# Fitting a minibinder to RNF181

The binder covers a surface of RNF181 where a short helix, bearing a tryptophan and a lysine, meets loops rich in leucine, proline and cysteine. The target is an E3 ubiquitin-protein ligase, here isoform X2 from Marmota.

Target: MDLEDLGLVVDWDHHLPPPAAKAVVESLPRTVISGSQAELKCPVCLLEFEEQETVIEMPCHHLFHSNCILPWLSKTNSCPLCRHELPTDDDTYEEHRRDKARKQQQQHRLENLHGAMYT

Starting binder, 63 residues: SRKMRLMAMIREIYRRLERLDPHAGLQAEMMIENLERNGASEERLERTRRFLRDLLEEVERAN

Predicted complex (target, then binder):
């Protein structure tokens, strides 16, 4: 029996992350579609963008209709296409992300040290 | 009707995706909600079915 079975720890690796932070979503860049961008399709609805329409751009640079990405980000914090994550308002989840990044960085440093010692 | 058959196929793919990959399941769910909200043509339904079928094959290969 593990801690998740007792309701003591959320296993974020098996659940969708929480919604993106409201302030972050509100601050996402709006991009006006021009030129070759009109040949792109929104990954949510699969409809082509219109010339001169305003769309939302994720930090990974993927583009979406506002009516497509805003409902998505109200449910989880990631890009639908590449899973790039935005910050959340969930402090527990954000601690989980920092702890995971710290442990991965520590493991990477140890692997680099061991490799250098045996050349 | 053909539209009803296409939607049934799309929903079946959605059910398989959500069991295998919650992110892909949400992706399919949002596509279905968009189709229902806007009254999709047969062409759009067929395009969505093909997209989700390809996604399911990718998810199944990863599992």
């Amino acid at each position: 029996m593990d801690l998740e079975d007792l309701g003591l720890v959320v296993d974020w690796d098996h659940h969708l992350p929480p919604p993106a932070a409201k302030a972050v979503v509100e601050s996402l860049p709006r991009t006006v579609i021009s030129g070759s961008q009109a040949e792109l399709k929104c990954p949510v609805c699969l409809l082509e963008f219109e010339e001169q329409e305003t769309v939302i751009e994720m930090p990974c640079h993927h583009l979406f209709h506002s009516n497509c990405i805003l409902p998505w980000l109200s449910k989880t914090n990631s890009c639908p296409l590449c899973r790039h994550e935005l910050p959340t308002d969930d402090d527990t989840y954000e601690e989980h992300r920092r702890d995971k990044a710290r442990k991965q960085q520590q493991q990477h440093r140890l692997e680099n040290l061991h490799g250098a010692m045996y050349t | 009707s053909r539209k009803m058959r296409l939607m049934a196929m799309i929903r079946e793919i959605y059910r398989r995706l959500e069991r295998l990959d919650p992110h892909a399941g949400l992706q399919a769910e949002m596509m279905i909600e968009n189709l229902e909200r806007n009254g999709a043509s047969e062409e759009r339904l067929e395009r969505t079915r093909r997209f989700l079928r390809d996604l399911l094959e990718e998810v199944e290969r990863a599992n």

The binder's second helix lies across target Trp72, while its third reaches target Leu46 and Leu47. All structures and binding changes here are computed, not measured. Each variant is built on and compared with the current lead, initially the starting design.

## 1. Position 21

Problem: With glutamate in place of binder Asp21, is predicted binding stronger or weaker?

Solution: Weaker. This loop residue keeps its salt bridge to target Arg83, but binder His23 loses a hydrogen bond to the target's Cys79 backbone, and binder Met31 leaves target Val44. The longer side chain may shift the fit.

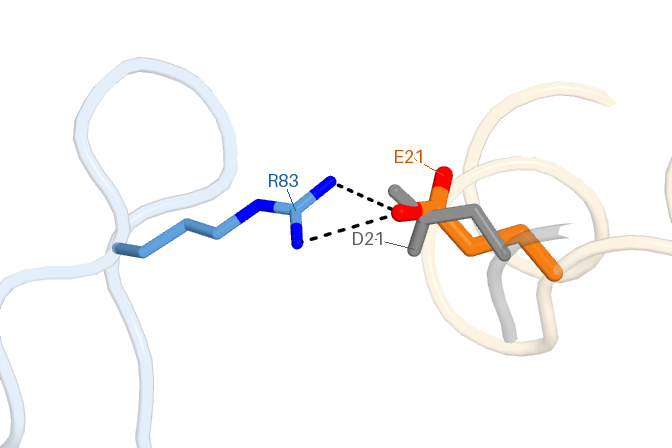
Asp21 to glutamate beside target Arg83, with the old side chain gray, the new orange and target residues blue. The close-ups each come from a single predicted structure, whose polar contacts are dashed; only those that persist from model to model count as bonds in the text.

## 2. Position 23

Problem: Does leucine in place of binder His23 favour or disfavour binding in the model?

Solution: It strongly disfavours it. In helix 2, histidine rests against target Trp72, Pro80 and Arg83 and hydrogen-bonds to Ser78, Arg83 and the Cys79 backbone. Leucine touches target Leu16, Trp72, Thr76 and Arg83 but cannot make those bonds, which probably explains the loss.

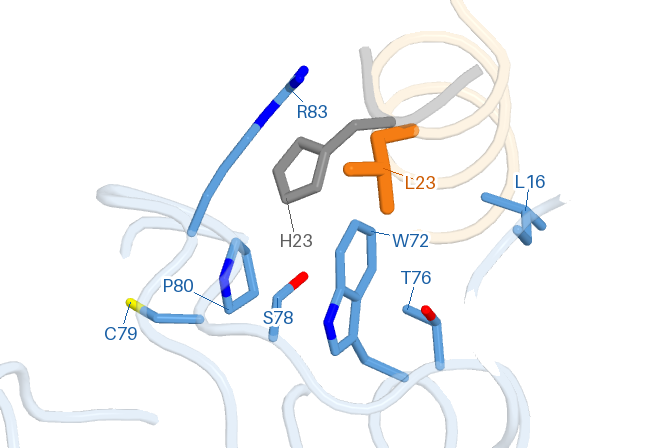
His23 to leucine, with target Trp72, Ser78, Cys79 and Arg83.

## 3. Position 34

Problem: Does arginine in place of binder Asn34 reduce the predicted hold on the target?

Solution: No, the hold becomes firmer. Asparagine, in helix 2, only grazes target Cys45 and Cys68. Arginine lies against Cys68 and hydrogen-bonds to the Asn67 backbone, so its reach seems useful. Binder His23 meanwhile trades its bonds to target Cys79 and Arg83 for one to the Pro80 backbone. This variant becomes the current lead.

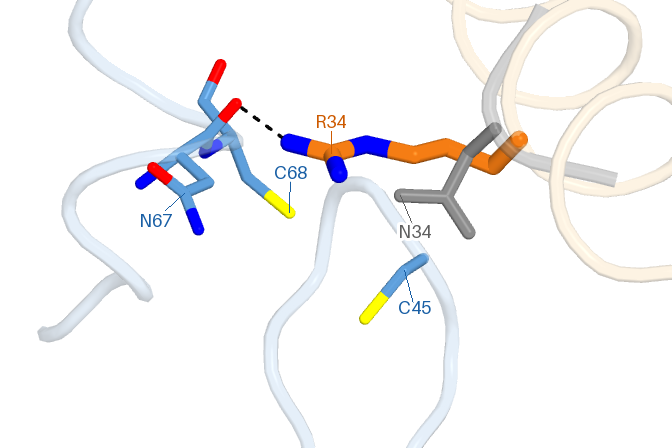
Asn34 to arginine, with target Cys45, Asn67 and Cys68.

## 4. Positions 10, 30 and 51

Problem: Say the binder has leucine in place of Ile10, histidine in place of Met30 and tyrosine in place of Phe51. Predicted gain, loss or no real change?

Solution: Gain. Like methionine, His30 in helix 2 touches target Pro71 and Trp72, but it adds Val44 and hydrogen-bonds to Lys75 and the Cys68 backbone. Position 10, in helix 1, has no lasting target contact either way, and position 51, in helix 3, stays on target Leu46. Binder Glu33 gains a salt bridge to target Lys75, and binder Arg47 settles against Leu46. The new polar contacts may help, though no edit is tested alone. All three carry forward.

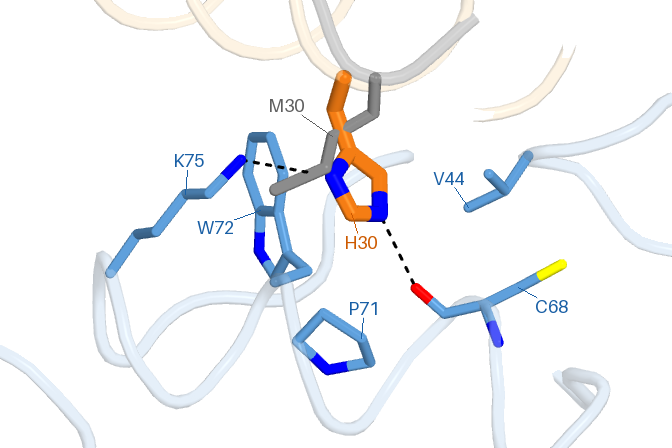
Met30 to histidine, with target Val44, Cys68, Pro71, Trp72 and Lys75.

## 5. Positions 23, 48 and 51

Problem: With glutamine in place of binder His23, valine in place of Thr48 and threonine in place of Tyr51, is predicted binding stronger or weaker?

Solution: Much weaker, with no reliable placement on the target. The edits remove rings that meet target Trp72 and Leu46, while Thr48 in helix 3 only brushes Leu46. Either ring could matter, but the effects cannot be separated.

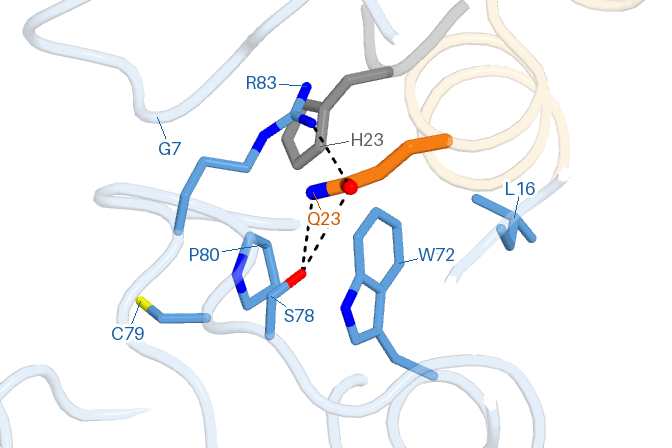
His23 to glutamine, with target Trp72, Pro80 and Arg83.

## 6. Positions 22, 31 and 34

Problem: Do glutamate in place of binder Pro22, tryptophan in place of Met31 and threonine in place of Arg34 favour or disfavour predicted binding?

Solution: They strongly disfavour it, leaving the pose uncertain. In the current lead, these helix 2 residues meet the target at Leu16, at Val44 and Leu46, and at Asn67, respectively. Added charge, added bulk or lost reach could each be responsible.

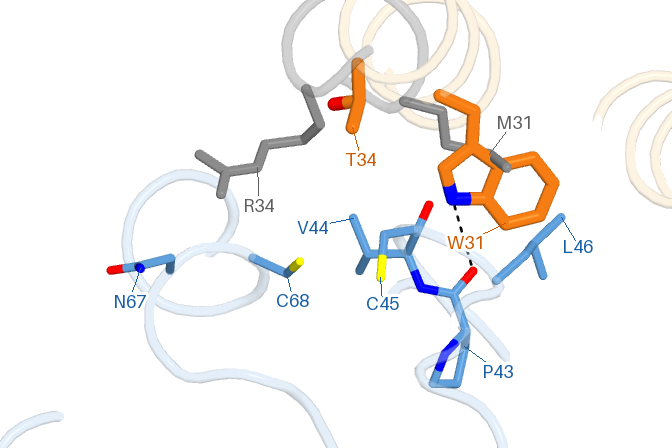
Met31 to tryptophan and Arg34 to threonine, with target Val44, Leu46 and Asn67.

## 7. Position 47

Problem: Does glutamate in place of binder Arg47 loosen the modelled hold?

Solution: Yes, greatly. This helix 3 arginine sits near the like charge of target Lys41, and glutamate forms a salt bridge there. However, arginine's packing and backbone hydrogen bond with target Leu46 vanish. Binder His23 switches bonding partners, and His30 loses target Val44 and Cys68. The Leu46 contacts apparently outweigh the charge pairing.

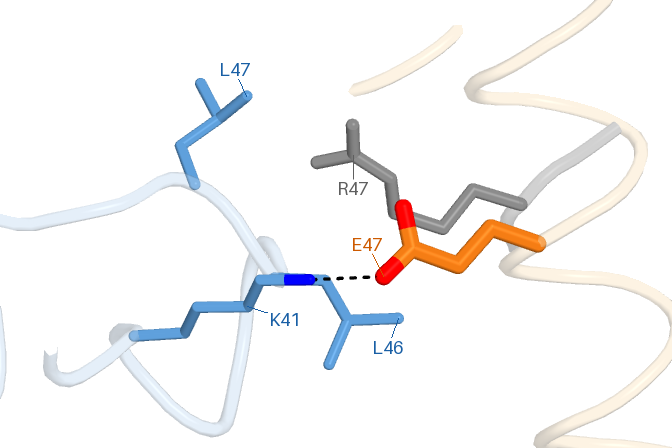
Arg47 to glutamate, with target Lys41, Leu46 and Leu47.

## 8. Position 24

Problem: Suppose we put leucine in place of binder Ala24. Gain, loss or no real change in computed binding?

Solution: A large loss, with no dependable pose. This helix 2 alanine hardly reaches target Arg83, so the contacts do not explain the result.

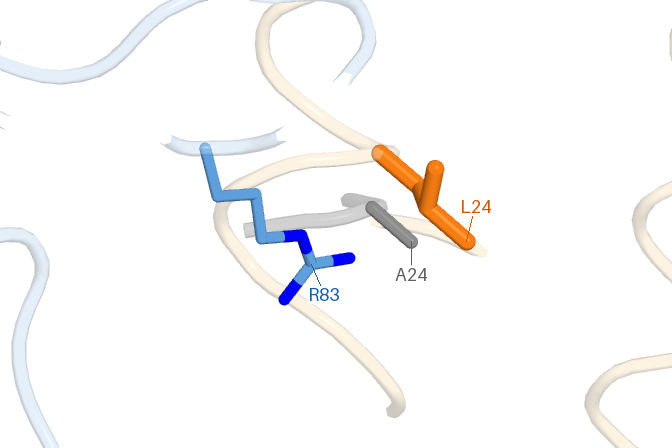
Ala24 to leucine, beside target Arg83.

## 9. Positions 23, 33 and 47

Problem: With aspartate in place of both binder His23 and Glu33, and leucine in place of Arg47, is binding expected to be stronger or weaker?

Solution: Much weaker, and the binder cannot be placed with confidence. The edits disturb hydrogen bonds to the target's Pro80 and Leu46 backbones and the salt bridge to Lys75. Positions 23 and 47 have each proved sensitive alone, so we learn little about Glu33.

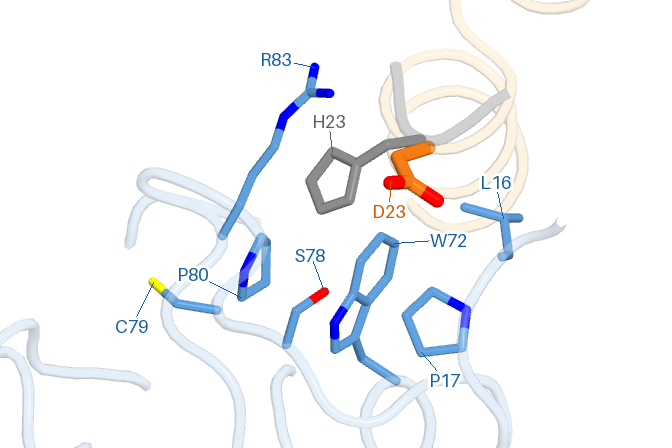
His23 to aspartate, laid onto the current lead's pose near target Trp72, Pro80 and Arg83.

## 10. Position 21

Problem: Does glycine in place of binder Asp21 favour or disfavour modelled binding?

Solution: It disfavours it heavily, and no trustworthy pose emerges. Glycine cannot bridge to target Arg83 and may loosen the loop. Since glutamate also falls short, both charge and length seem to count.

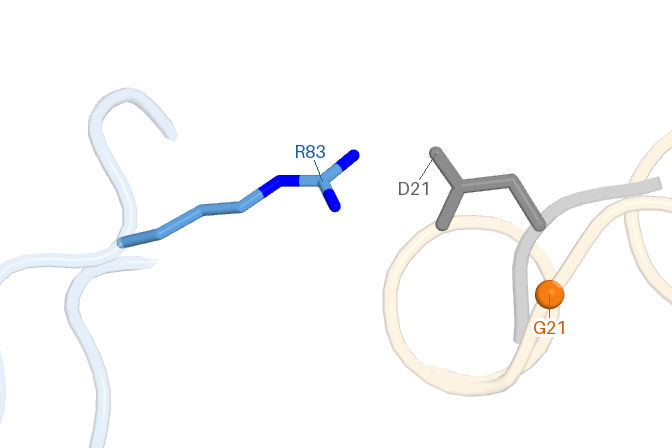
Asp21 to glycine, laid onto the current lead's pose beside target Arg83.

## 11. Positions 22, 27 and 51

Problem: Do glutamine in place of binder Pro22, asparagine in place of Gln27 and arginine in place of Tyr51 reduce the predicted hold?

Solution: Yes, sharply, and the pose is unresolved. The original residues lean on target Leu16, Trp72 and Leu46, respectively. The polar replacements may cover these hydrophobic partners poorly, but none can be singled out.

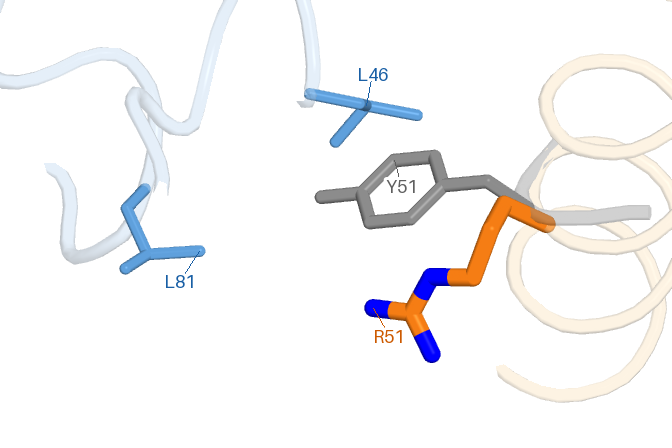
Tyr51 to arginine, laid onto the current lead's pose near target Leu46 and Leu81.

## 12. Position 27

Problem: Say we engineer leucine in place of binder Gln27. Predicted gain, loss or no real change?

Solution: Gain. Both side chains reach from helix 2 to target Trp72. The partner is the same, but a nonpolar leucine probably suits that aromatic ring better than an amide does. This variant is now the current lead.

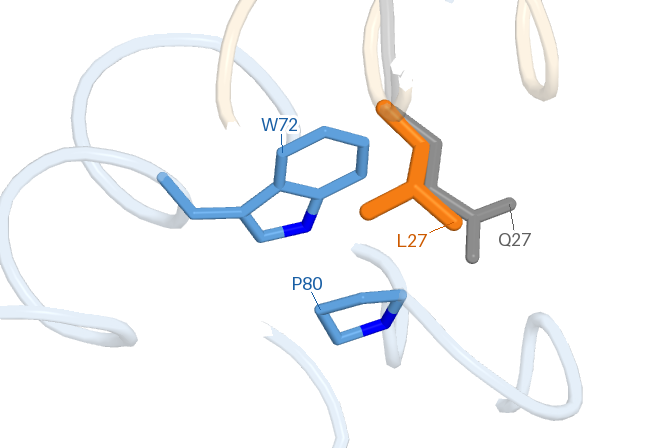
Gln27 to leucine, with target Trp72 and Pro80.

## 13. Position 51

Problem: With phenylalanine in place of binder Tyr51, is computed binding stronger or weaker?

Solution: Neither; about equal. Both rings rest on target Leu46, so the hydroxyl appears dispensable, and variant 4 probably owes its gain to its other edits. Tyrosine stays.

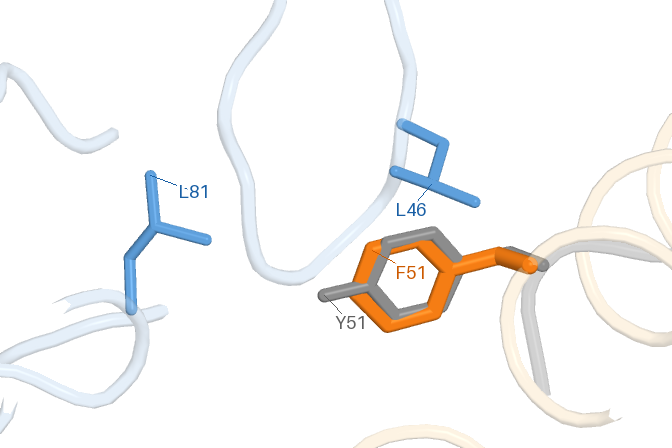
Tyr51 to phenylalanine, with target Leu46 and Leu81.

## 14. Position 44

Problem: Does methionine in place of binder Arg44 favour or disfavour predicted binding?

Solution: It disfavours it. Methionine, in helix 3, keeps target Leu47 and adds Leu46, but gives up arginine's hydrogen bond to the Cys45 backbone. Binder His30 also loses its bonds to target Cys68 and Lys75. New contacts elsewhere apparently fail to compensate.

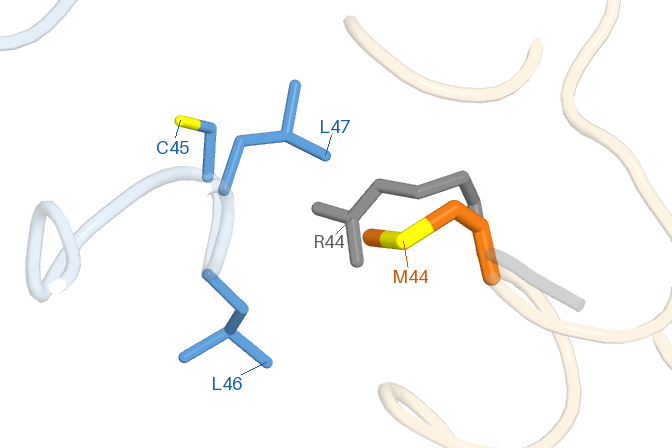
Arg44 to methionine, with target Cys45, Leu46 and Leu47.

## 15. Position 51

Problem: Does leucine in place of binder Tyr51 weaken the expected hold?

Solution: Yes, the hold is reduced. Leucine scarcely meets target Leu46. Other contacts rearrange, with binder His30 losing target Val44 and Cys68, and binder Leu26 losing Lys75. Since phenylalanine matches tyrosine, a ring's reach seems to matter more than hydrophobicity alone.

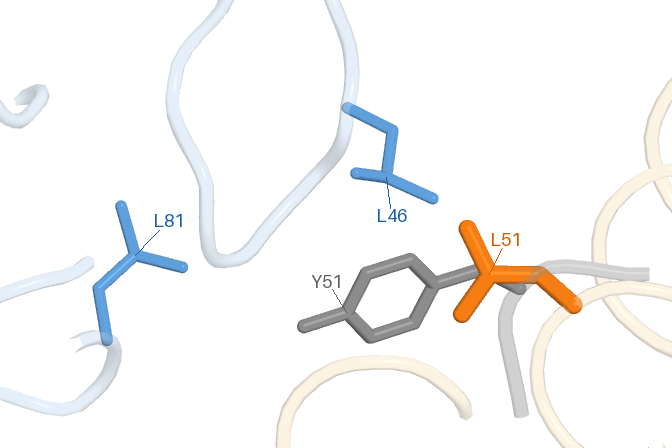
Tyr51 to leucine, with target Leu46 and Leu81.

## 16. Position 24

Problem: Imagine arginine in place of binder Ala24. Gain, loss or no real change in the prediction?

Solution: No real change, although it brings a like charge near target Arg83 and binder Arg47 stops packing against target Leu46. Size alone therefore seems not to explain leucine's earlier result here. Alanine stays.

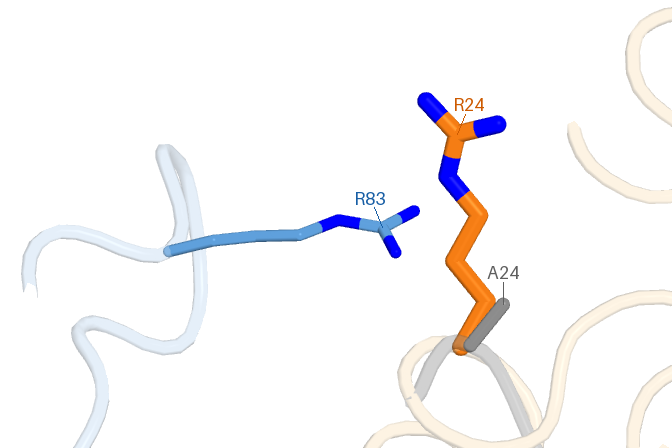
Ala24 to arginine, beside target Arg83.

## What the target wants

The best design is variant 12, carrying Leu10, Leu27, His30, Arg34 and Tyr51. It has a confidently modelled interface and is predicted to bind far better than the start.

Final binder: SRKMRLMAMLREIYRRLERLDPHAGLLAEHMIERLERNGASEERLERTRRYLRDLLEEVERAN

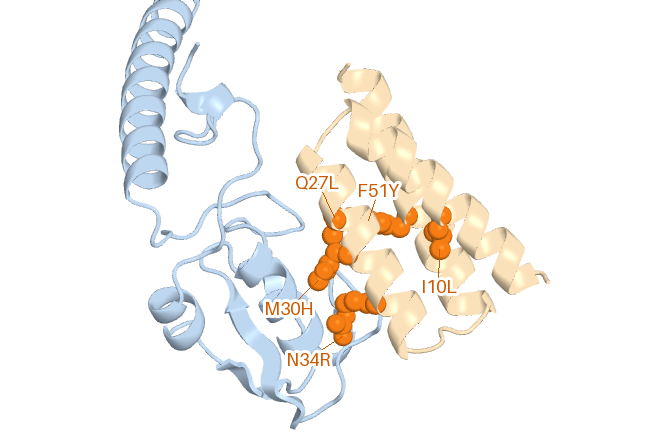
The final complex, with the target pale blue, the binder pale orange and side chains that differ from the start as orange spheres.

The predictions favour nonpolar cover for the target's hydrophobic residues: binder Leu27 on Trp72, and an aromatic ring at position 51 on Leu46. Binder Pro22, Leu26 and Met31 add packing, though none is tested alone.

Around this, they favour side chains that hydrogen-bond to the target's backbone: binder His23 to Pro80, Arg34 to Asn67, Arg44 to Cys45 and Arg47 to Leu46. Binder Asp21 supplies a short acidic partner for target Arg83. His30 and Glu33 engage target Lys75, with their individual worth unsettled.

They disfavour trading backbone hydrogen bonds for hydrophobic contact or a salt bridge, lengthening or removing the acid at position 21, and putting leucine at position 24 or 51.